Biochemist: What surface does the binder cover on this target, a BON domain-containing protein from Myxococcia?

Target sequence: MWKKAVFGTVSAGFFGYVIWLSCLSPARHQIEWDVATRVRDVLERTGFEEVVPVVDGRDVELRGGVSSASEARRAERIVRMVRGVRVVRMDLRVAGEDSLGGGES

Starting binder, 69 residues: SKLIKIIKVFIITLKILEKIREKSNKKMREVLRKNGDYDEFYKILGELIKKHIKIHIIEFKIIYKILND

A model of the two together, with the target as the first chain:
């Protein structure tokens, strides 16, 4: 009884680790790949060639440069409309202006 | 010997799970790429995890029996 219980506990830990490596980690990468591909596609099609998305799960951070504050807001709106995107953070540089996303006045 | 039997069980289990993963991963990619349907994606993932648990329980029982033979 004692040895079977110990064997069961160790096996459960091993199964958990194997499932994480085999199922959960690849699923996260599929999500990140899909989101990154969609966001890059839309940014390219709408003329934001100097904006680079950094993807963490379904969260997207936009980095790079834009020509104006209104273009930064347009990029954010466009990316928020992409299927699968949950949160958009901004780290964009505007020519002659401060960054719009998450900054303080 | 017991070691050979255990290795055979392990290899068979890996092959079965690999085929199951291949089918599920293909469907999961399609669901995301075509529809962006995260509800269906997580449903398929849950079913895949359940299959892994079920098959590992069977593997555990077989190996335990071999060790105590």
């Amino acid at each position: 009884m004692w040895k079977k219980a110990v064997f069961g506990t160790v096996s459960a830990g091993f199964f958990g680790y194997v499932i994480w490596l085999s199922c959960l980690s690849p699923a996260r990468h599929q999500i990140e790949w899909d989101v990154a591909t969609r966001v890059r596609d839309v940014l390219e099609r709408t003329g934001f060639e100097e904006v680079v998305p950094v993807v963490d799960g379904r969260d997207v951070e936009l980095r790079g440069g834009v020509s104006s504050a209104s273009e930064a807001r347009r990029a954010e709106r466009i990316v928020r409309m992409v299927r699968g995107v949950r949160v958009v953070r901004m780290d964009l540089r505007v020519a002659g202006e401060d960054s719009l996303g998450g900054g303080e006045s | 010997s017991k070691l050979i039997k255990i290795i055979k069980v392990f290899i068979i289990t890996l092959k079965i799970l690999e085929k199951i993963r291949e089918k599920s991963n293909k469907k999961m990619r399609e669901v995301l790429r075509k529809n962006g349907d995260y509800d269906e994606f997580y449903k398929i993932l849950g079913e895949l995890i359940k299959k892994h648990i079920k098959i590992h329980i069977i593997e555990f029982k077989i190996i335990y029996k071999i060790l105590n033979d």

Structural biologist: Its two helices lie along a largely hydrophobic helical stretch of the target, from K4 and F7 past C23 to I31. Near the binder's connecting loop, the surface turns charged, with target D34, R38 and R83. All structures and binding effects here are computed, not measured, and may be mistaken.

Biochemist: How do the substitutions R21G, R29E, Y42R and E59I together alter the interaction?

Structural biologist: It is predicted to be greatly diminished, with no reliable binding pose. Binder R21, R29 and Y42 originally touch target S22, Q30 and I31, respectively, while E59 grazes target F15. Glycine may loosen the first helix, and arginine may suit I31 poorly, but the effects can't be separated.

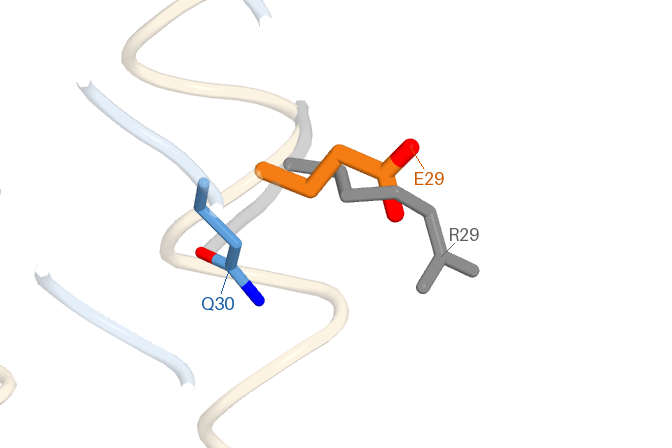
R29E near target Q30, with the old side chain gray, the new one orange and target residues blue. In every panel, a dashed line is a polar contact in that particular model; the text follows the consensus of the predictions, so the two can differ.

Biochemist: Would the binder bind better or worse after R21Q and R33N?

Structural biologist: Worse, the prediction says. Binder Q21 still touches target S22 and adds a hydrogen bond to its backbone. But N33 loses the backbone hydrogen bond to target R38, and binder I49 leaves target L24, which may outweigh that gain.

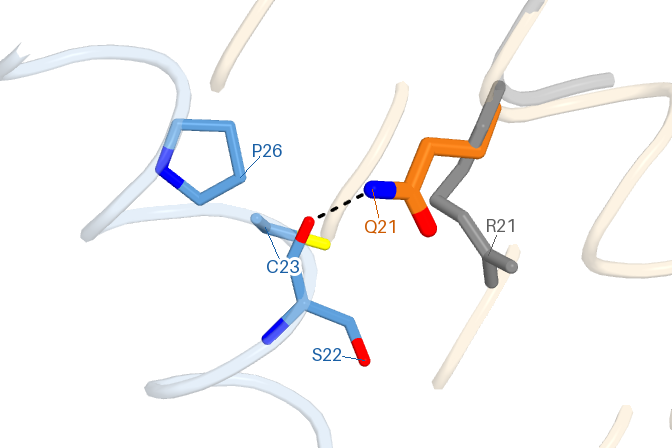
R21Q with target S22, C23 and P26.

Biochemist: What do N35G, G36L, F41Y and L48A do to the strength of the complex?

Structural biologist: They are predicted to weaken it severely, leaving no dependable pose. In the starting binder, N35 makes a backbone hydrogen bond to target R83, G36 lies nearby, and F41 rests on target A27, Q30 and I31. Reshaping the loop could hurt, as could trimming binder L48, which covers target C23.

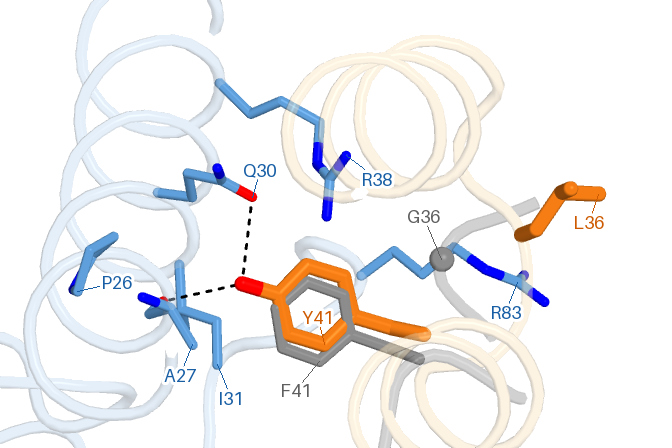
F41Y and G36L with target A27, Q30, I31, R38 and R83.

Biochemist: Would N25F, G36S and F60Y be a step backward?

Structural biologist: No, a predicted step forward, and this mutant becomes the running best. Binder N25 only grazes target Q30, whereas F25 covers target C23, P26 and A27 and makes a backbone hydrogen bond to Q30. In the loop, S36 hydrogen-bonds to target R38 and R83, where glycine hardly reaches. Y60 keeps phenylalanine's contacts with target F7, G8 and S11. Some neighboring contacts go, but the added nonpolar burial and polar pairing plausibly outweigh them.

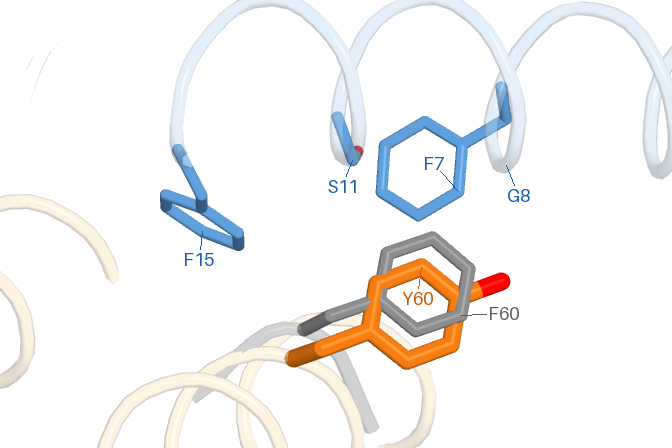
F60Y with target F7, G8, S11 and F15.

Biochemist: Tell me what K34Y and Y38F do to that mutant's affinity.

Structural biologist: They lower the predicted affinity. Binder K34's backbone hydrogen bond to target R83 disappears, as do those R83 makes with binder R33 and S36. F38 sits on target I31, R58 and G84 just as tyrosine does, so I suspect the disturbed bonding around R83.

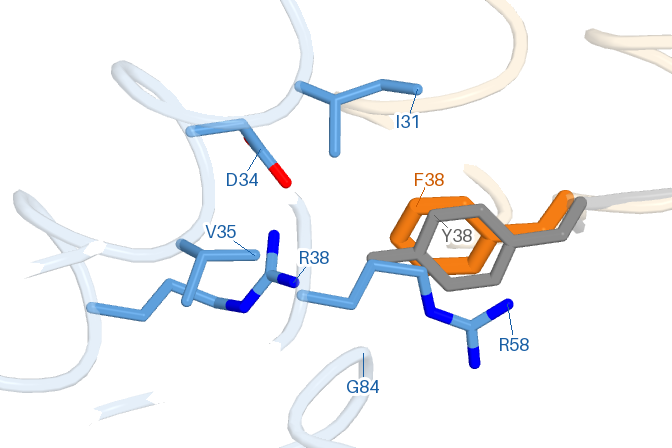
Y38F with target I31, D34, R38, R58 and G84.

Biochemist: How do L3I and F41Y alter the interaction?

Structural biologist: It is enhanced in the model, and both carry forward. Binder position 3 has no lasting target contact either way. Y41 keeps the ring against target A27 and I31, regains packing on Q30, and hydrogen-bonds to Q30 and the A27 backbone. A ring with a polar tip seems to suit this mixed patch, though L3I could contribute indirectly. F41Y's earlier failure may therefore reflect its companions.

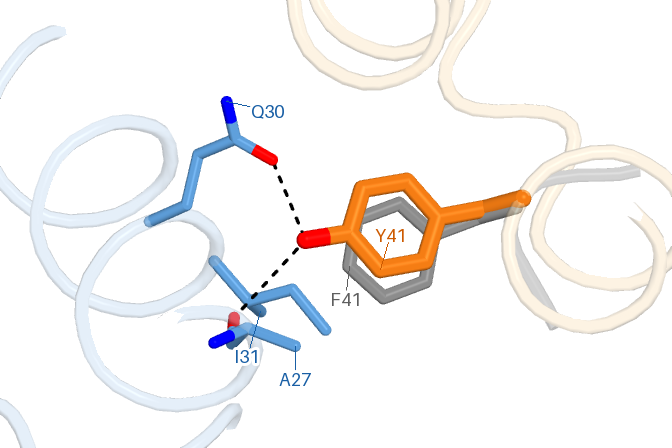
F41Y with target A27, Q30 and I31.

Biochemist: Better or worse after L14E, E22K, E59D and L67I?

Structural biologist: Better, as computed, giving a new running best. The shorter binder D59 settles against target F15, which glutamate only brushes, and binder F10 gains contact with F15 too. I67 stays on target F7. Binder positions 14 and 22 remain off the interface, so contacts can't explain any part they play.

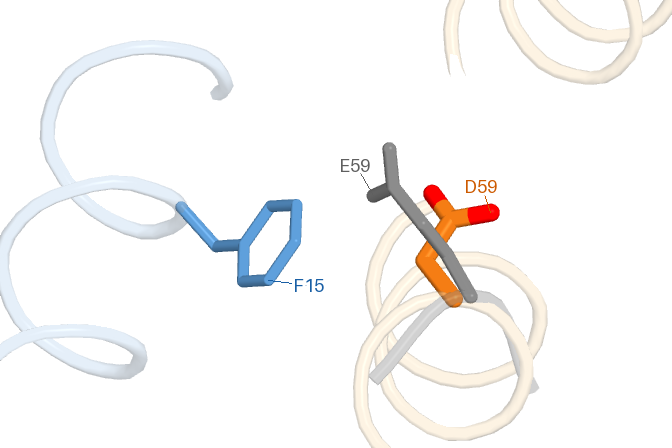
E59D beside target F15.

Biochemist: What do S36G, D59E, Y60F and I67L do to the complex?

Structural biologist: They weaken it, by prediction. Each restores a starting residue. Glycine gives up serine's hydrogen bond to target R83, and binder F10 comes away from target F14 and F15. The other substituted positions keep their partners, so those losses are the likeliest explanation.

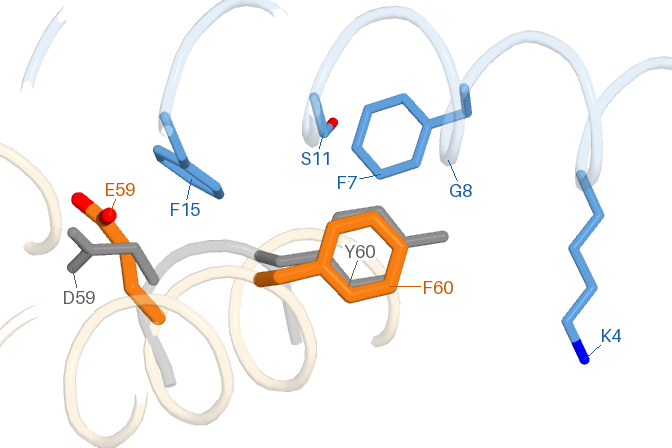
Y60F and D59E with target K4, F7, G8, S11 and F15.

Biochemist: Would F10Q, L32N, S36L and L48Q set the binder back?

Structural biologist: Yes, predicted binding worsens drastically, and no trustworthy pose emerges. In the running best, F10 covers target F14 and F15, L32 lies on target Q30, I31 and D34, and L48 meets target C23. Polar amides are probably poor replacements for that packing, and leucine lacks the hydroxyl that S36 offers target R83.

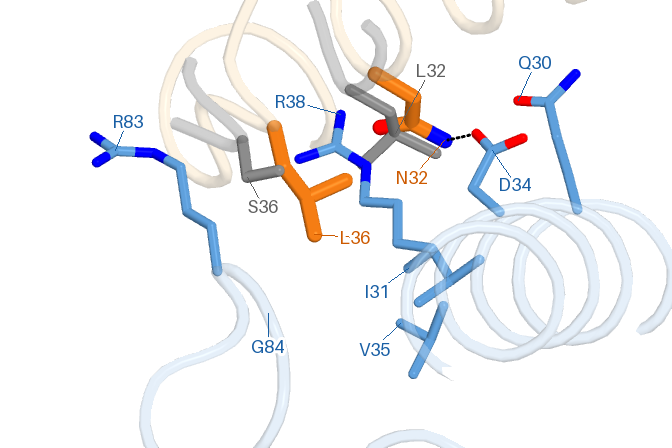
L32N and S36L with target Q30, I31, D34, R38 and R83.

Biochemist: What happens to affinity with F25R, N35A and Y64L?

Structural biologist: Predicted affinity falls sharply, and the placement is uncertain. Arginine would bring charge to the nonpolar patch at target C23, P26 and A27, while leucine removes the ring lying on target K4 and F7. Either may matter more than binder N35, which now only skims target R83.

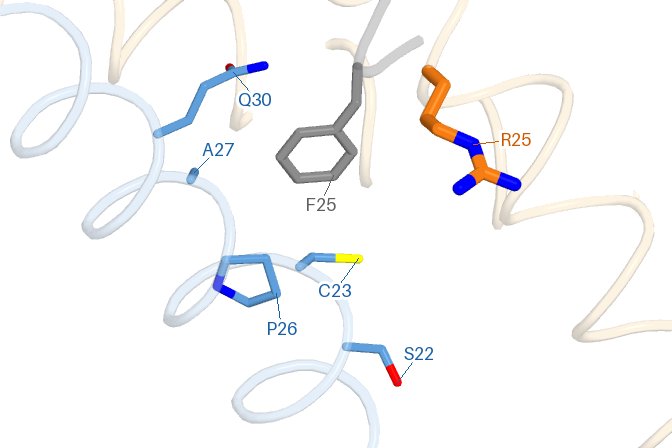
F25R, laid onto the earlier design's pose, with target C23, P26, A27 and Q30.

Biochemist: How do R29K and Y41W change the interaction?

Structural biologist: It is greatly diminished in the prediction. Binder position 29 grazes target Q30 either way. W41 still hydrogen-bonds to Q30 but loses its packing there and the bond to target A27's backbone. Binder L32, R33 and S36 lose their hydrogen bonds to target R83, though others form nearby. The bulkier ring may shift this end of the binder.

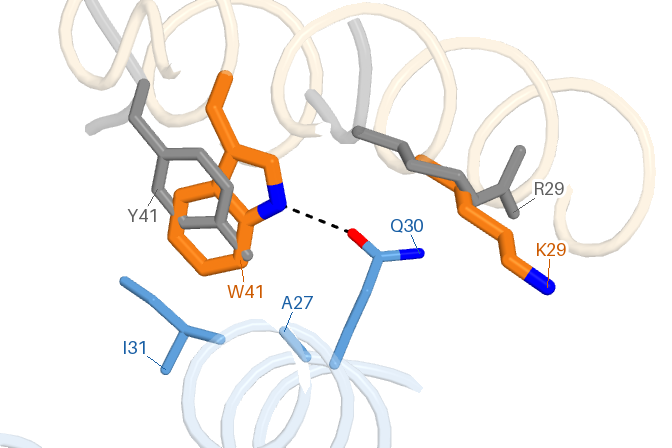
Y41W and R29K with target A27, Q30 and I31.

Biochemist: Would binding be better or worse with R29Y, K34R and N35F?

Structural biologist: Much worse, apparently, as the model finds no convincing pose. In the running best, binder R29 hardly meets target Q30, and K34 and N35 hardly meet target R83. Such faint contacts don't explain the result, although new aromatic bulk might distort the turn.

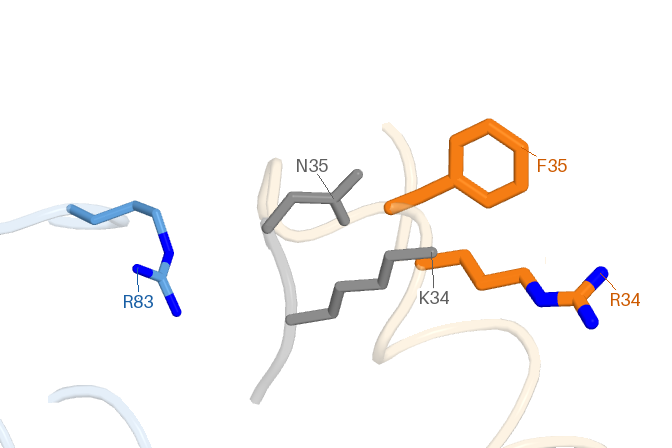
N35F and K34R, laid onto the earlier design's pose, near target R83.

Biochemist: What do R29M and L45A do to the strength of the complex?

Structural biologist: They are expected to weaken it greatly, and the pose becomes unreliable. Binder R29 is marginal at target Q30, but L45 sits against target C23 and A27. Alanine could leave a hollow mid-interface, though this mutant doesn't isolate that effect.

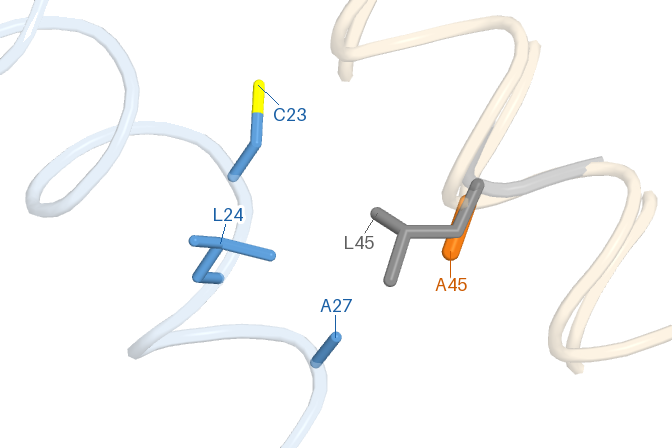
L45A, laid onto the earlier design's pose, with target C23, L24 and A27.

Biochemist: Are R21G, M28V, Y42F and L48Q a step backward?

Structural biologist: Yes, a large one in the prediction, with no settled pose. Binder M28 and Y42 touch the target only lightly, but R21 rests on target S22 and L48 on target C23. Glycine removes a side chain and glutamine adds polarity, so both are suspects. Each also appears in an earlier poor mutant, though never alone.

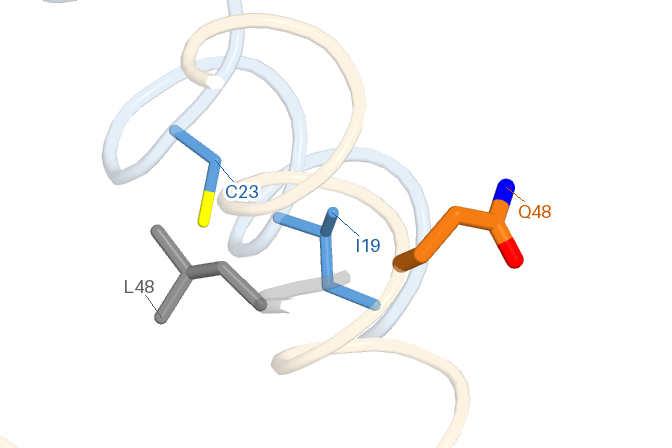
L48Q, laid onto the earlier design's pose, with target I19 and C23.

Biochemist: Tell me what M28F and D59N do to affinity.

Structural biologist: They lower predicted affinity steeply. Binder N59 stays against target F15, and F28 hardly touches the target. Yet binder L32 loses target I31 and R83, and F25 loses its hydrogen bond to target Q30. Despite new bonds to target D34, the larger ring may be displacing useful neighbors.

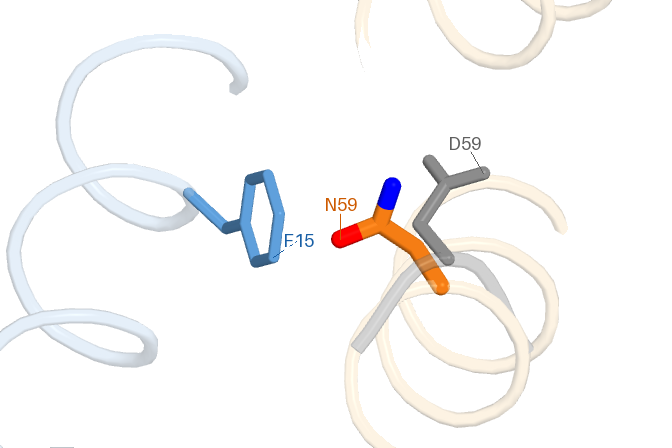
D59N beside target F15.

Biochemist: How do F25I, Y42V, Y64R and I67M alter the interaction?

Structural biologist: The modelled interaction is much diminished, without a credible pose. Binder F25's broad cover of target C23, P26 and A27 may be hard for isoleucine to match. Y64 and I67 both lie on target F7, and replacing the ring with arginine could loosen that end. Y42 only brushes target I31.

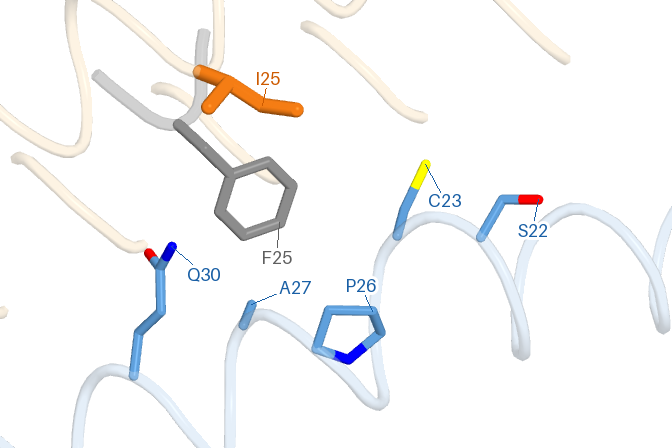
F25I with target C23, P26, A27 and Q30.

Biochemist: Better or worse after F10L, F25Y, Y41H and Y42T?

Structural biologist: Far worse, as predicted. Binder Y25 hydrogen-bonds to the backbone of target S22 and C23 but stops packing on C23 and A27. H41 loses the bond to target A27, L10 loses target F14, and T42 makes no lasting contact. The hydrogen bonds around target R83 also rearrange. The new polar contacts seem not to repay the lost packing.

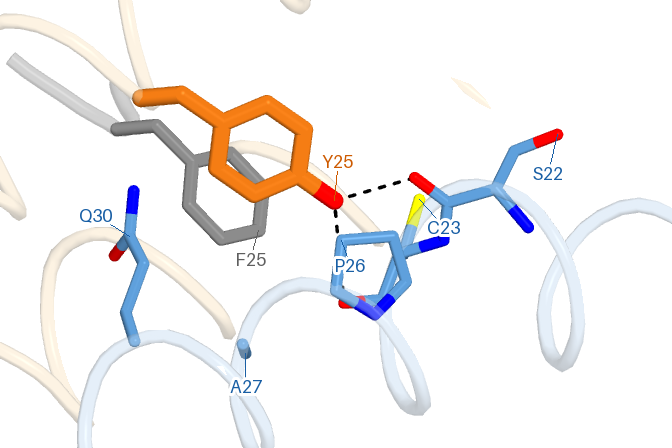
F25Y with target S22, C23, P26, A27 and Q30.

Biochemist: What do F10M, R29A, S36G and H52Y do to the complex?

Structural biologist: They weaken it greatly in the model. Binder Y52 adds target F15 and S22 to histidine's partners, I19 and C23, while position 29 stays marginal. But M10 leaves target F14 and F15, G36 loses the hydrogen bond to target R83, and binder D59 leaves F15. Those losses may mask any benefit from tyrosine.

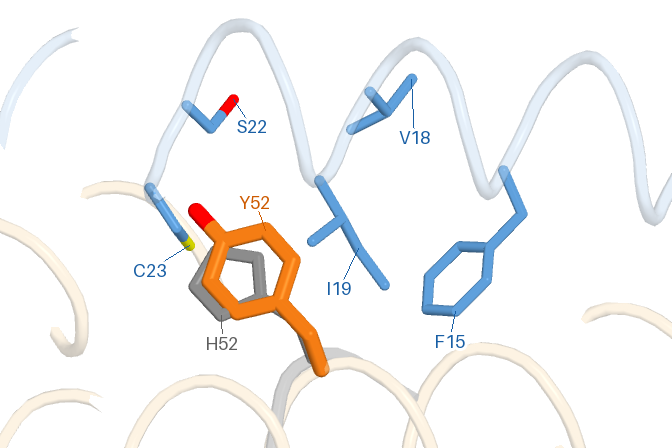
H52Y with target F15, V18, I19, S22 and C23.

Biochemist: Which design comes out best overall?

Structural biologist: The one carrying L3I, L14E, E22K, N25F, G36S, F41Y, E59D, F60Y and L67I. It is predicted to bind far better than the start, with a confidently modelled interface.

Final sequence: SKIIKIIKVFIITEKILEKIRKKSFKKMREVLRKNSDYDEYYKILGELIKKHIKIHIIDYKIIYKIIND

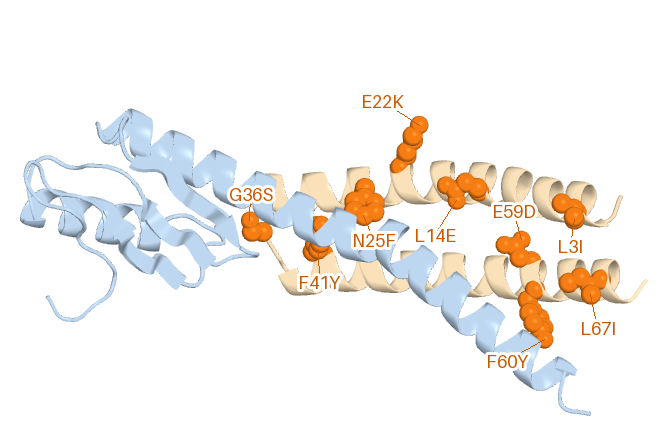
The final complex, with the target pale blue, the binder pale orange and side chains that differ from the start as orange spheres.

Biochemist: So what does this target want from a binder?

Structural biologist: The predictions favor continuous nonpolar cover along its helical surface. Binder Y60, Y64 and I67 cover the region around target F7, and F10 meets target F14 and F15, with D59 alongside. Binder H52 and H56 lie on target I19, while F25, L45, L48 and I49 supply hydrophobic bulk from there to target A27.

Toward the charged end, they favor packing combined with hydrogen bonds: tyrosine at binder 41 for target A27 and Q30, L32 and Y38 against target I31, and a small hydroxyl-bearing residue at binder 36 for target R83.

Since substitutions always come in groups, individual preferences remain inferences. Still, the predictions argue against shrinking the central leucines or making them polar, replacing the rings at binder 10, 25 and 64, putting tryptophan or histidine at 41, and crowding the turn that faces target R83.